User: The target is a type II toxin-antitoxin system ParD family antitoxin from Acetobacteraceae.

Target sequence: MATVTLTPEQERFAAEAVARGQFRDLDEVIRAGLDLLRQAEAERAAFIASLEAAQAESERDGFLDAGEVHLELNAMIEEMVRARR

Starting minibinder: SEEARELIRGAVEAALDAGVSSDEIREAAEEAKGTDPGEVLRRLKSSPPRPPSPEEALFAFLVVLLRLS

Predicted complex (target, then binder):
């Protein structure tokens, strides 16, 4: 069996969510929060792995030239901004 | 490499979709030129677990993919 102590702010948030019918009880609030945390941990781990893979590829096959990427980045930004209007 | 450019493209797109301004993206690229990749990785590994914002992701990819010219 596990117990937890919530801060006053956490208790207010959970009580309000239960009161407006978003969750049945505190257990549902806590379970939903833990599920989000687990997902966040998985996403961060995947992100770090992607960075490590990109770094290893750059060390092996060569880094991008910052000057060339600067020009490409500016063109890319202009295109994407235009597409979003 | 083409894979690296695709990563940058995707990160820029995600940042713009999240409301990051084009000026903020350009500033991140400038800051990335002077940032140590090992420092970025170390900070991420020691941080509380939360996913990076799109702006943080773009910065980190730029740091690990670019060579100063």
């Amino acid at each position: 069996m596990a117990t937890v102590t919530l801060t006053p702010e956490q208790e207010r948030f959970a009580a309000e969510a239960v009161a407006r019918g978003q969750f049945r009880d505190l257990d549902e609030v806590i379970r939903a929060g833990l599920d989000l945390l687990r997902q966040a941990e998985a996403e961060r781990a995947a992100f770090i792995a992607s960075l490590e893979a990109a770094q290893a590829e750059s060390e092996r096959d060569g880094f991008l030239d910052a000057g060339e990427v600067h020009l490409e980045l500016n063109a890319m930004i202009e295109e994407m901004v235009r597409a979003r209007r | 490499s083409e894979e690296a450019r695709e990563l940058i493209r995707g990160a820029v797109e995600a940042a713009l979709d999240a409301g990051v301004s084009s000026d903020e993206i350009r500033e991140a690229a400038e800051e990335a030129k002077g940032t140590d990749p090992g420092e970025v990785l170390r900070r991420l590994k020691s941080s509380p677990p939360r996913p990076p914002s799109p702006e943080e992701a773009l910065f980190a990819f730029l740091v690990v993919l670019l060579r100063l010219s």

Reply: Every structure and binding effect discussed here is a computed prediction, plausible but unmeasured.

User: True or false: mutating the binder with I8S and P49S changes predicted binding very little.

Reply: False; predicted binding deteriorates. Binder I8, in helix 1, lightly touches target L64, V69, L73 and M76, while loop residue P49 rests against target E41. The candidate has no reliable bound arrangement. Serine may be too small and polar for that hydrophobic patch, or may loosen the loop, but the effects cannot be separated. The starting sequence remains the working design.

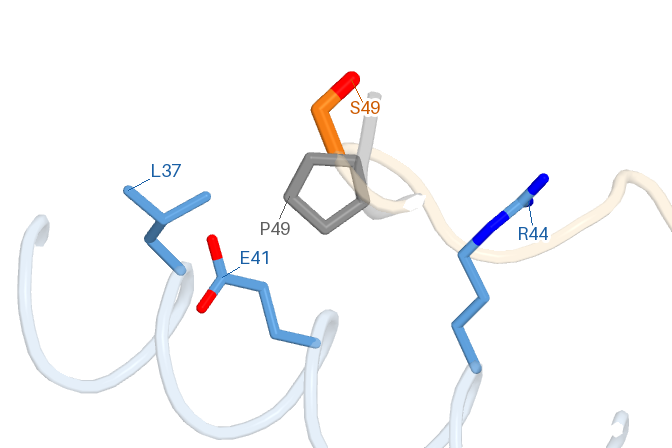
P49S near target L37, E41 and R44, with the old side chain gray, the new one orange and target residues blue. Here and below, any dashes link polar atoms that lie close in one sampled model; only those that persist from model to model count as bonds in the text.

User: Is modelled binding stronger or weaker with K33R and L65P?

Reply: Neither; it is predicted to be about equal, so neither mutation is kept. In helix 2, binder K33 packs against target A66, which arginine only grazes. At the end of helix 4, proline retains leucine's contact with target A54. Lacking an amide hydrogen, it loses the backbone hydrogen bond to target L64, though a new bond to target S58 may compensate.

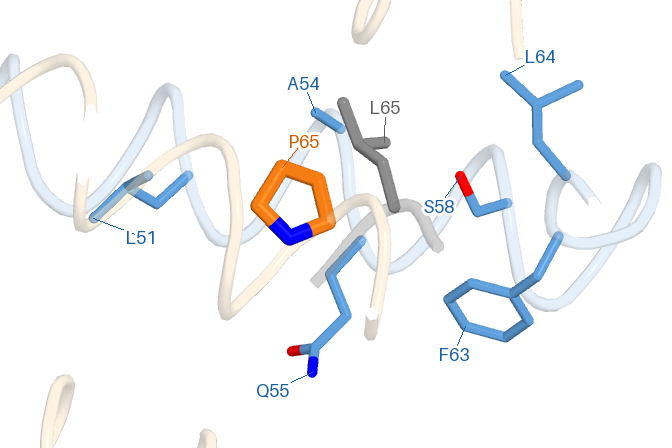
L65P among target A54, S58, F63 and L64.

User: Do R9I and F61R push affinity up or down?

Reply: Neither direction, the prediction suggests, and the working design stands. Isoleucine at binder position 9 packs against target M76 as arginine does. In helix 4, F61 covers target F47, S50 and L51, whereas R61 keeps only F47. An aromatic ring seems dispensable there.

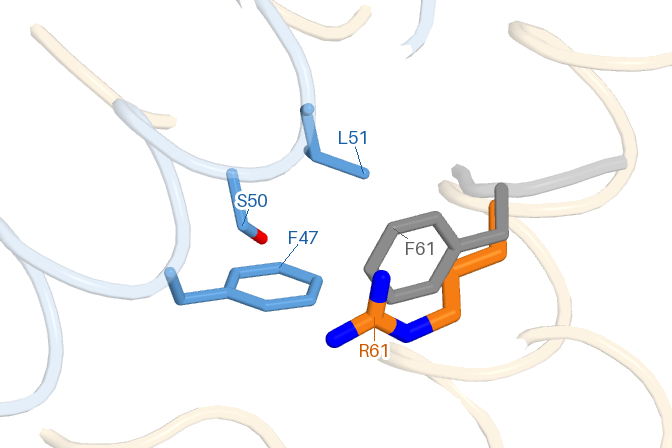
F61R beside target F47, S50 and L51.

User: Is binding preserved with E13D and F61M?

Reply: Yes, predicted binding is essentially preserved, though the pair is not adopted. The shorter acid at binder position 13 still meets target M80 and forms a salt bridge with R84. Methionine keeps phenylalanine's hydrophobic contacts with target F47 and L51, giving up S50. Similar chemistry may explain the similar result.

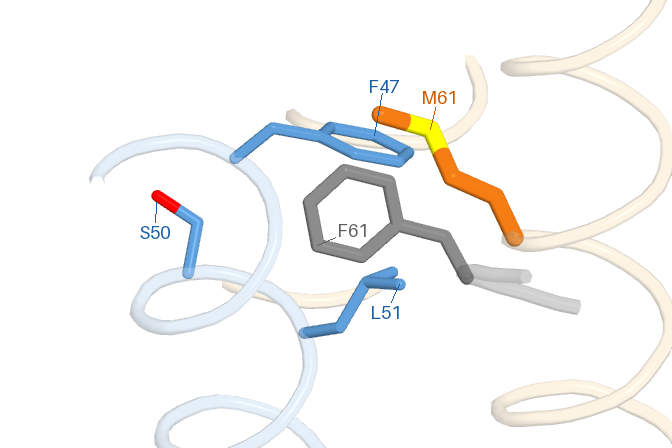
F61M with target F47, S50 and L51.

User: True or false: P49K with L65I makes little difference to binding.

Reply: True, as modelled, so the working design stays. Lysine trades the binder loop's packing against target E41 for a glancing contact with R44. Binder I65 retains the contact with target A54 and the backbone bond to L64, and also packs against that leucine, without evident benefit.

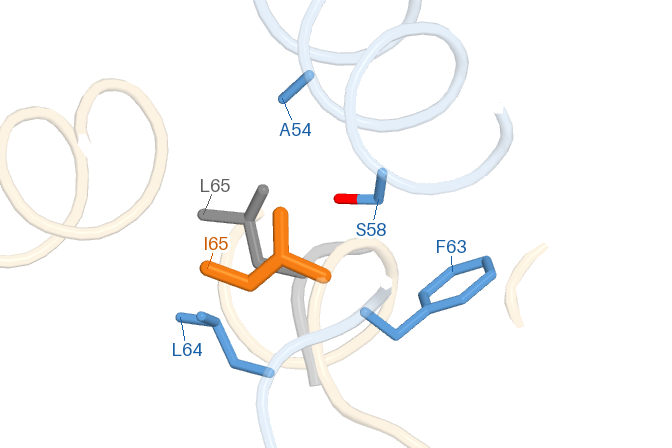
L65I near target A54, S58, F63 and L64.

User: Pick the word for binding with R50E and P51A: stronger or weaker?

Reply: Neither; the computed result is about equal, and both are set aside. Binder R50 only brushes target A40 and R44, and glutamate still just brushes R44 despite its complementary charge. Binder P51 rests on target A40, while alanine grazes E43. This part of the loop appears tolerant.

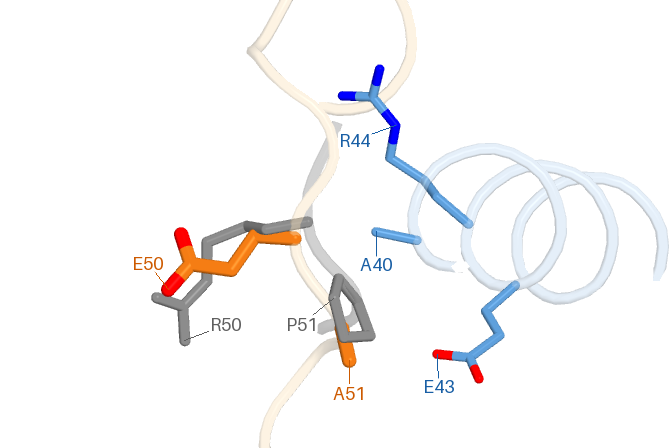
R50E and P51A opposite target A40, E43 and R44.

User: Which way do A4L and L16R move affinity?

Reply: Neither way in the prediction, so they are not retained. Both lie in binder helix 1. Leucine at position 4 extends alanine's contact with target L64 to E57 and S58. Arginine at 16 keeps target M80 but loses R84, and binder D17 loses its salt bridge to R84, perhaps through repulsion between the arginines. Gains and losses may cancel.

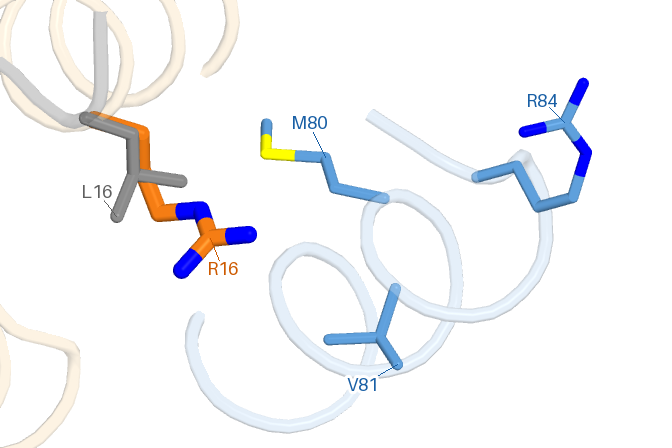
L16R beside target M80, V81 and R84.

User: Does binding hold up with D17E and A57L?

Reply: No, predicted binding is reduced, and the pair is dropped. Binder D17 pairs with target R84, and A57 in helix 4 sits against target F47. The candidate cannot be placed with confidence, so its new contacts are unknown. Leucine might crowd F47, but nothing isolates it from the longer acid.

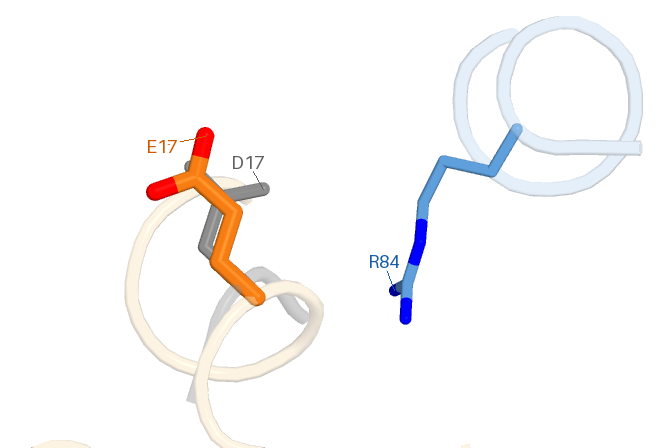
D17E near target R84.

User: True or false: L7Y and R26E leave binding much the same.

Reply: True, according to the prediction, and neither carries forward. Tyrosine turns binder L7's faint touch on target A54 into packing. Glutamate gives up binder R26's hydrogen bond to target N74 and its packing against I77. Binder S22 now meets that isoleucine, possibly offsetting the loss.

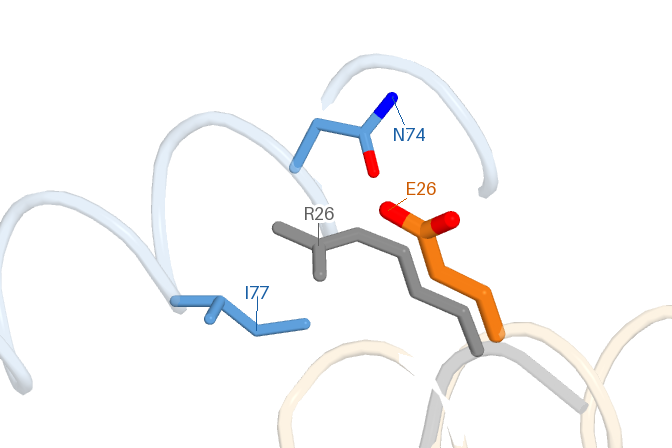
R26E with target N74 and I77.

User: Stronger or weaker with R5L and R26K?

Reply: About equal in modelled strength, leaving the working design unchanged. Binder R5 forms salt bridges with target E68 and E72 and touches L64; leucine retains only packing against E72. Lysine at binder position 26 keeps target I77 but loses the bond to N74. These polar links look individually expendable.

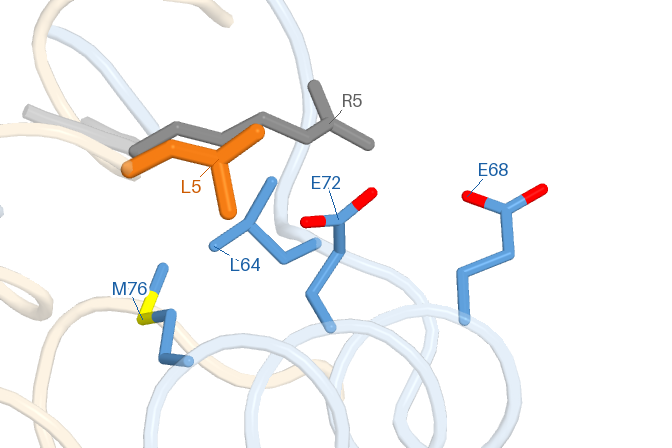
R5L among target L64, E68, E72 and M76.

User: Would S22L and E56M raise or lower affinity?

Reply: Expected affinity hardly moves, so both are left behind. In binder helix 2, serine skims target I77, while leucine packs against I77 and V81. However, binder R26 loses its own hold on I77, so one contact may simply replace another. Methionine at binder position 56 loses glutamate's slight touch on target F47.

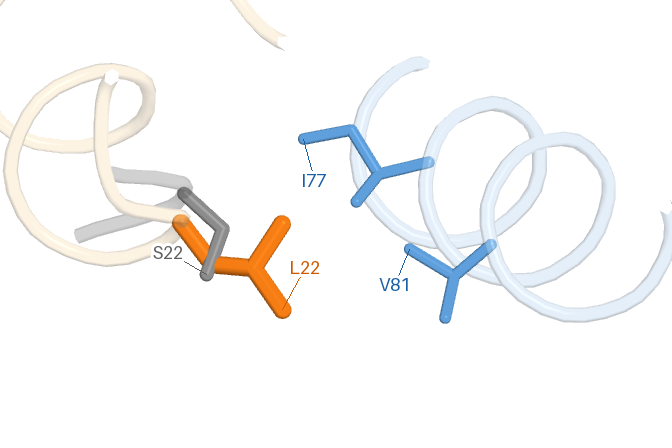
S22L beside target I77 and V81.

User: Is binding preserved in the A4Q and L41Y candidate?

Reply: Preserved and improved in the prediction; this becomes the working design. Binder Q4 keeps alanine's contact with target L64, adds packing against E57, and hydrogen-bonds to S58 and the G62 backbone. In helix 3, Y41 keeps leucine's contact with target L51, reaches I48 and E52, and hydrogen-bonds to Q55. Both combine longer reach with a polar tip, which plausibly suits this mixed surface, though their contributions cannot be separated.

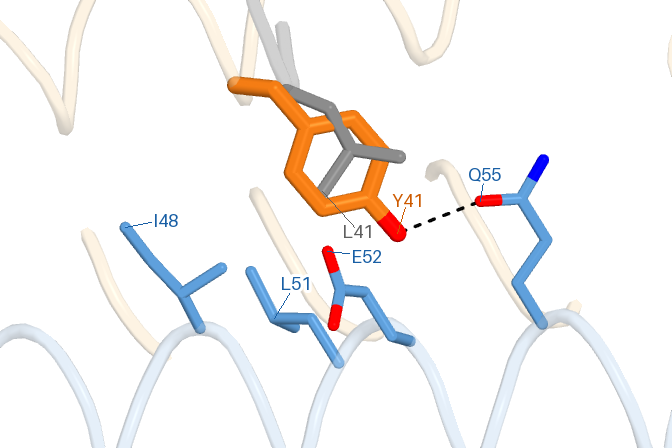
L41Y among target I48, L51, E52 and Q55.

User: True or false: against this working design, F61V and L65Y change binding very little.

Reply: False; predicted binding deteriorates sharply, and both are rejected. Binder F61 lies against target F47, S50, L51 and A54, and binder L65 pairs its backbone with target L64. No dependable complex emerges for the candidate. Valine may be too short or tyrosine too bulky, but there are no new contacts to settle it.

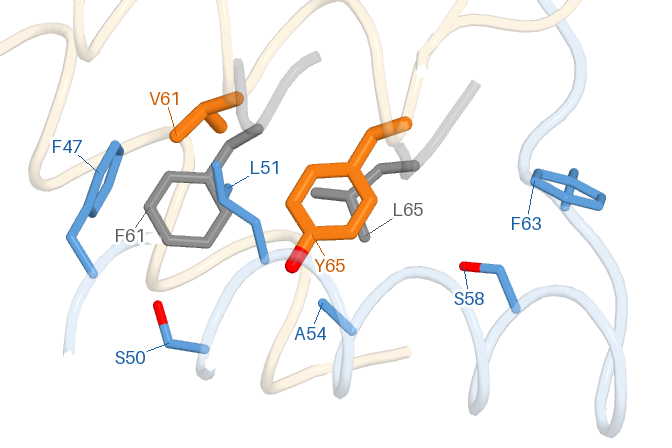
F61V and L65Y near target F47, L51, A54 and F63.

User: Which describes binding with L65E and L66G, stronger or weaker?

Reply: Weaker, as computed, so the working design stays. Binder E65 maintains the backbone bond to target L64 and packs against A54. Binder L66 packs against target V69, whereas glycine merely skims F63 and L64. Losing a hydrophobic side chain and loosening the tail is a plausible cause, although the added charge may also matter.

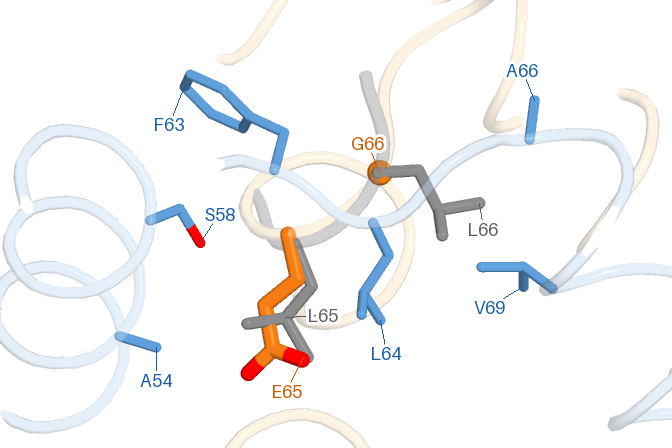
L65E and L66G alongside target A54, F63, L64 and V69.

User: Do E3K and F61I send affinity up or down?

Reply: Up, by prediction, and both join the working design. Binder E3 sits near the like charge of target E57; lysine packs against it and forms a salt bridge. Binder I61 keeps only target F47 from phenylalanine's broader footprint. Turning repulsion into attraction is an appealing explanation, but E3K is not tested alone.

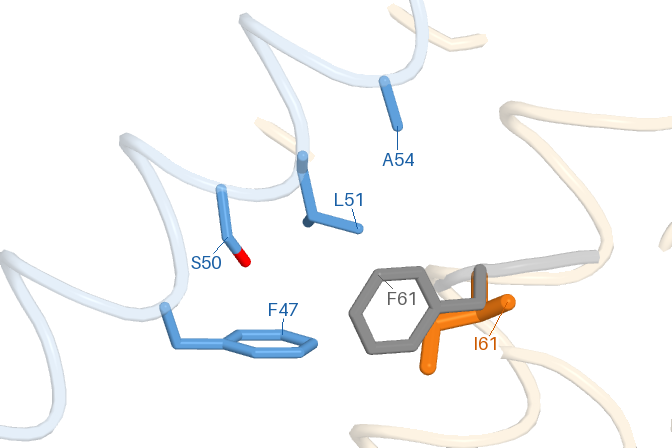
F61I beside target F47, S50, L51 and A54.

User: Is binding maintained with R50L and L66V?

Reply: Maintained and improved, as modelled, so both carry forward. Leucine at binder position 50 preserves the backbone hydrogen bond to target R44 while removing a positive charge beside it. Binder V66 keeps leucine's contacts with target L64 and V69 and adds A66. Less repulsion, a snugger tail or both may outweigh losses elsewhere, including the salt bridge from binder E13 to target R84.

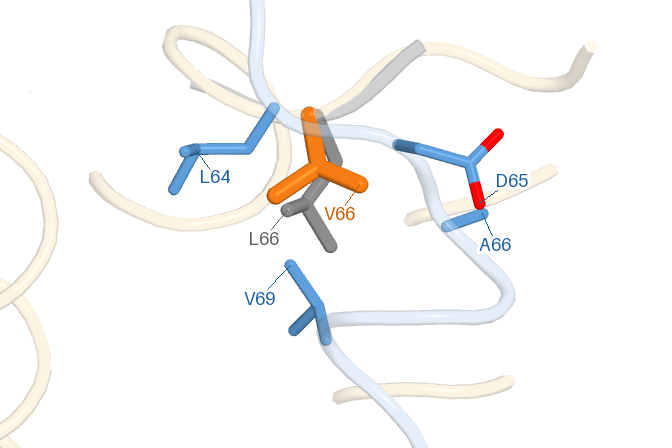
L66V among target L64, D65, A66 and V69.

User: True or false: L7A and F59L have little effect on binding.

Reply: True in the prediction, and neither is kept. Alanine removes binder L7's marginal contact with target A54. Position 59, in binder helix 4, makes no lasting target contact as phenylalanine or leucine. Both seem peripheral to the interface.

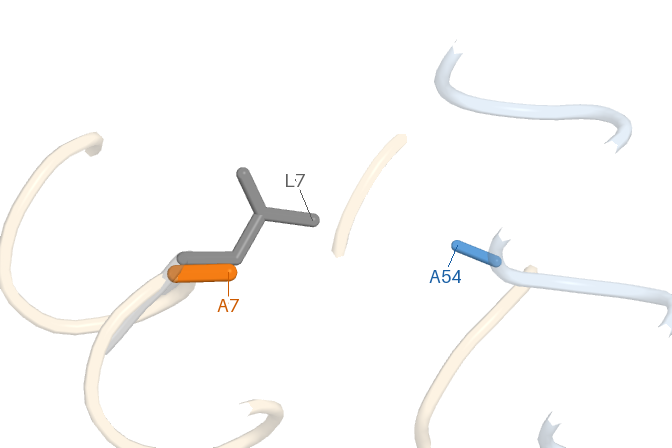
L7A near target A54.

User: Is the S46R and E55R candidate a stronger or weaker binder?

Reply: Neither; expected binding is about equal, and the working design stands. These positions, in binder helices 3 and 4, have no persistent target contact before or after, so the arginines apparently find no partner.

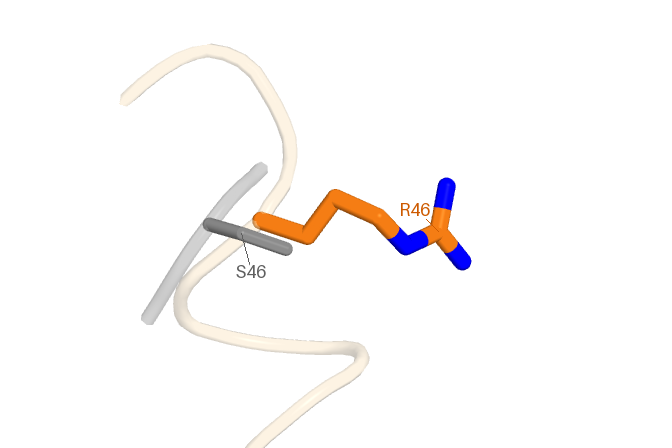
S46R, with no target residue close enough to draw.

User: Does affinity rise or fall with K45R and P52R?

Reply: Predicted affinity falls, and the pair is discarded. Binder K45 packs against target I48 and forms a salt bridge with E52, while arginine scarcely reaches E52. Binder P52 nestles against target R44 and F47; its replacement pairs with E43 instead. The backbones of binder P48 and L50 also lose their bonds to target R44, suggesting a disturbed loop, though either mutation could contribute.

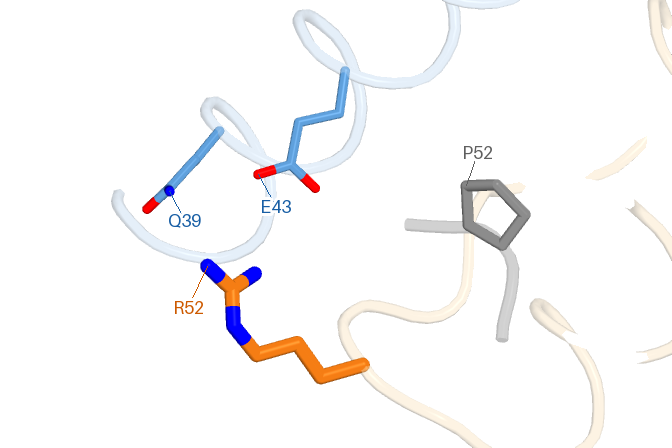
P52R near target Q39 and E43, with the old binder superimposed on the new pose.

User: Which design is best overall, and what does this target want?

Reply: The design carrying E3K, A4Q, L41Y, R50L, F61I and L66V is predicted to bind far better than the start, with a confidently modelled interface.

Final sequence: SEKQRELIRGAVEAALDAGVSSDEIREAAEEAKGTDPGEVYRRLKSSPPLPPSPEEALFAILVVLVRLS

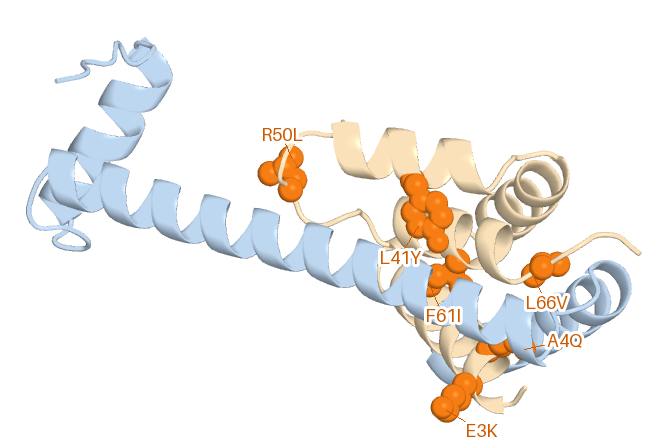
The final complex, with the target pale blue, the binder pale orange and side chains that differ from the start as orange spheres.

The predictions favor an extended hydrophobic grip. Binder L44, P52, A57, A60 and I61 gather around target F47, while Y41 and V64 cover target L51. Binder V12, L16 and I25 meet the stretch bearing target M76, I77 and M80. In the tail, binder L65 and R67 pair their backbones with the target segment from L64 to A66, and a compact hydrophobic residue appears to suit binder position 66.

Around that grip, they favor side chains that both pack and hydrogen-bond, such as binder Q4 and Y41, along with a positive residue at 3 facing target E57 and an uncharged one at 50 beside target R44. Each preference is inferred from paired mutations. Extra packing alone often brings no predicted gain, and binder position 61 accepts quite different side chains.

The combinations they disfavor are serines at binder positions 8 and 49, D17E with a bulkier leucine at 57, L65E with glycine at 66, K45R with arginine replacing the loop proline at 52, and above all F61V with L65Y.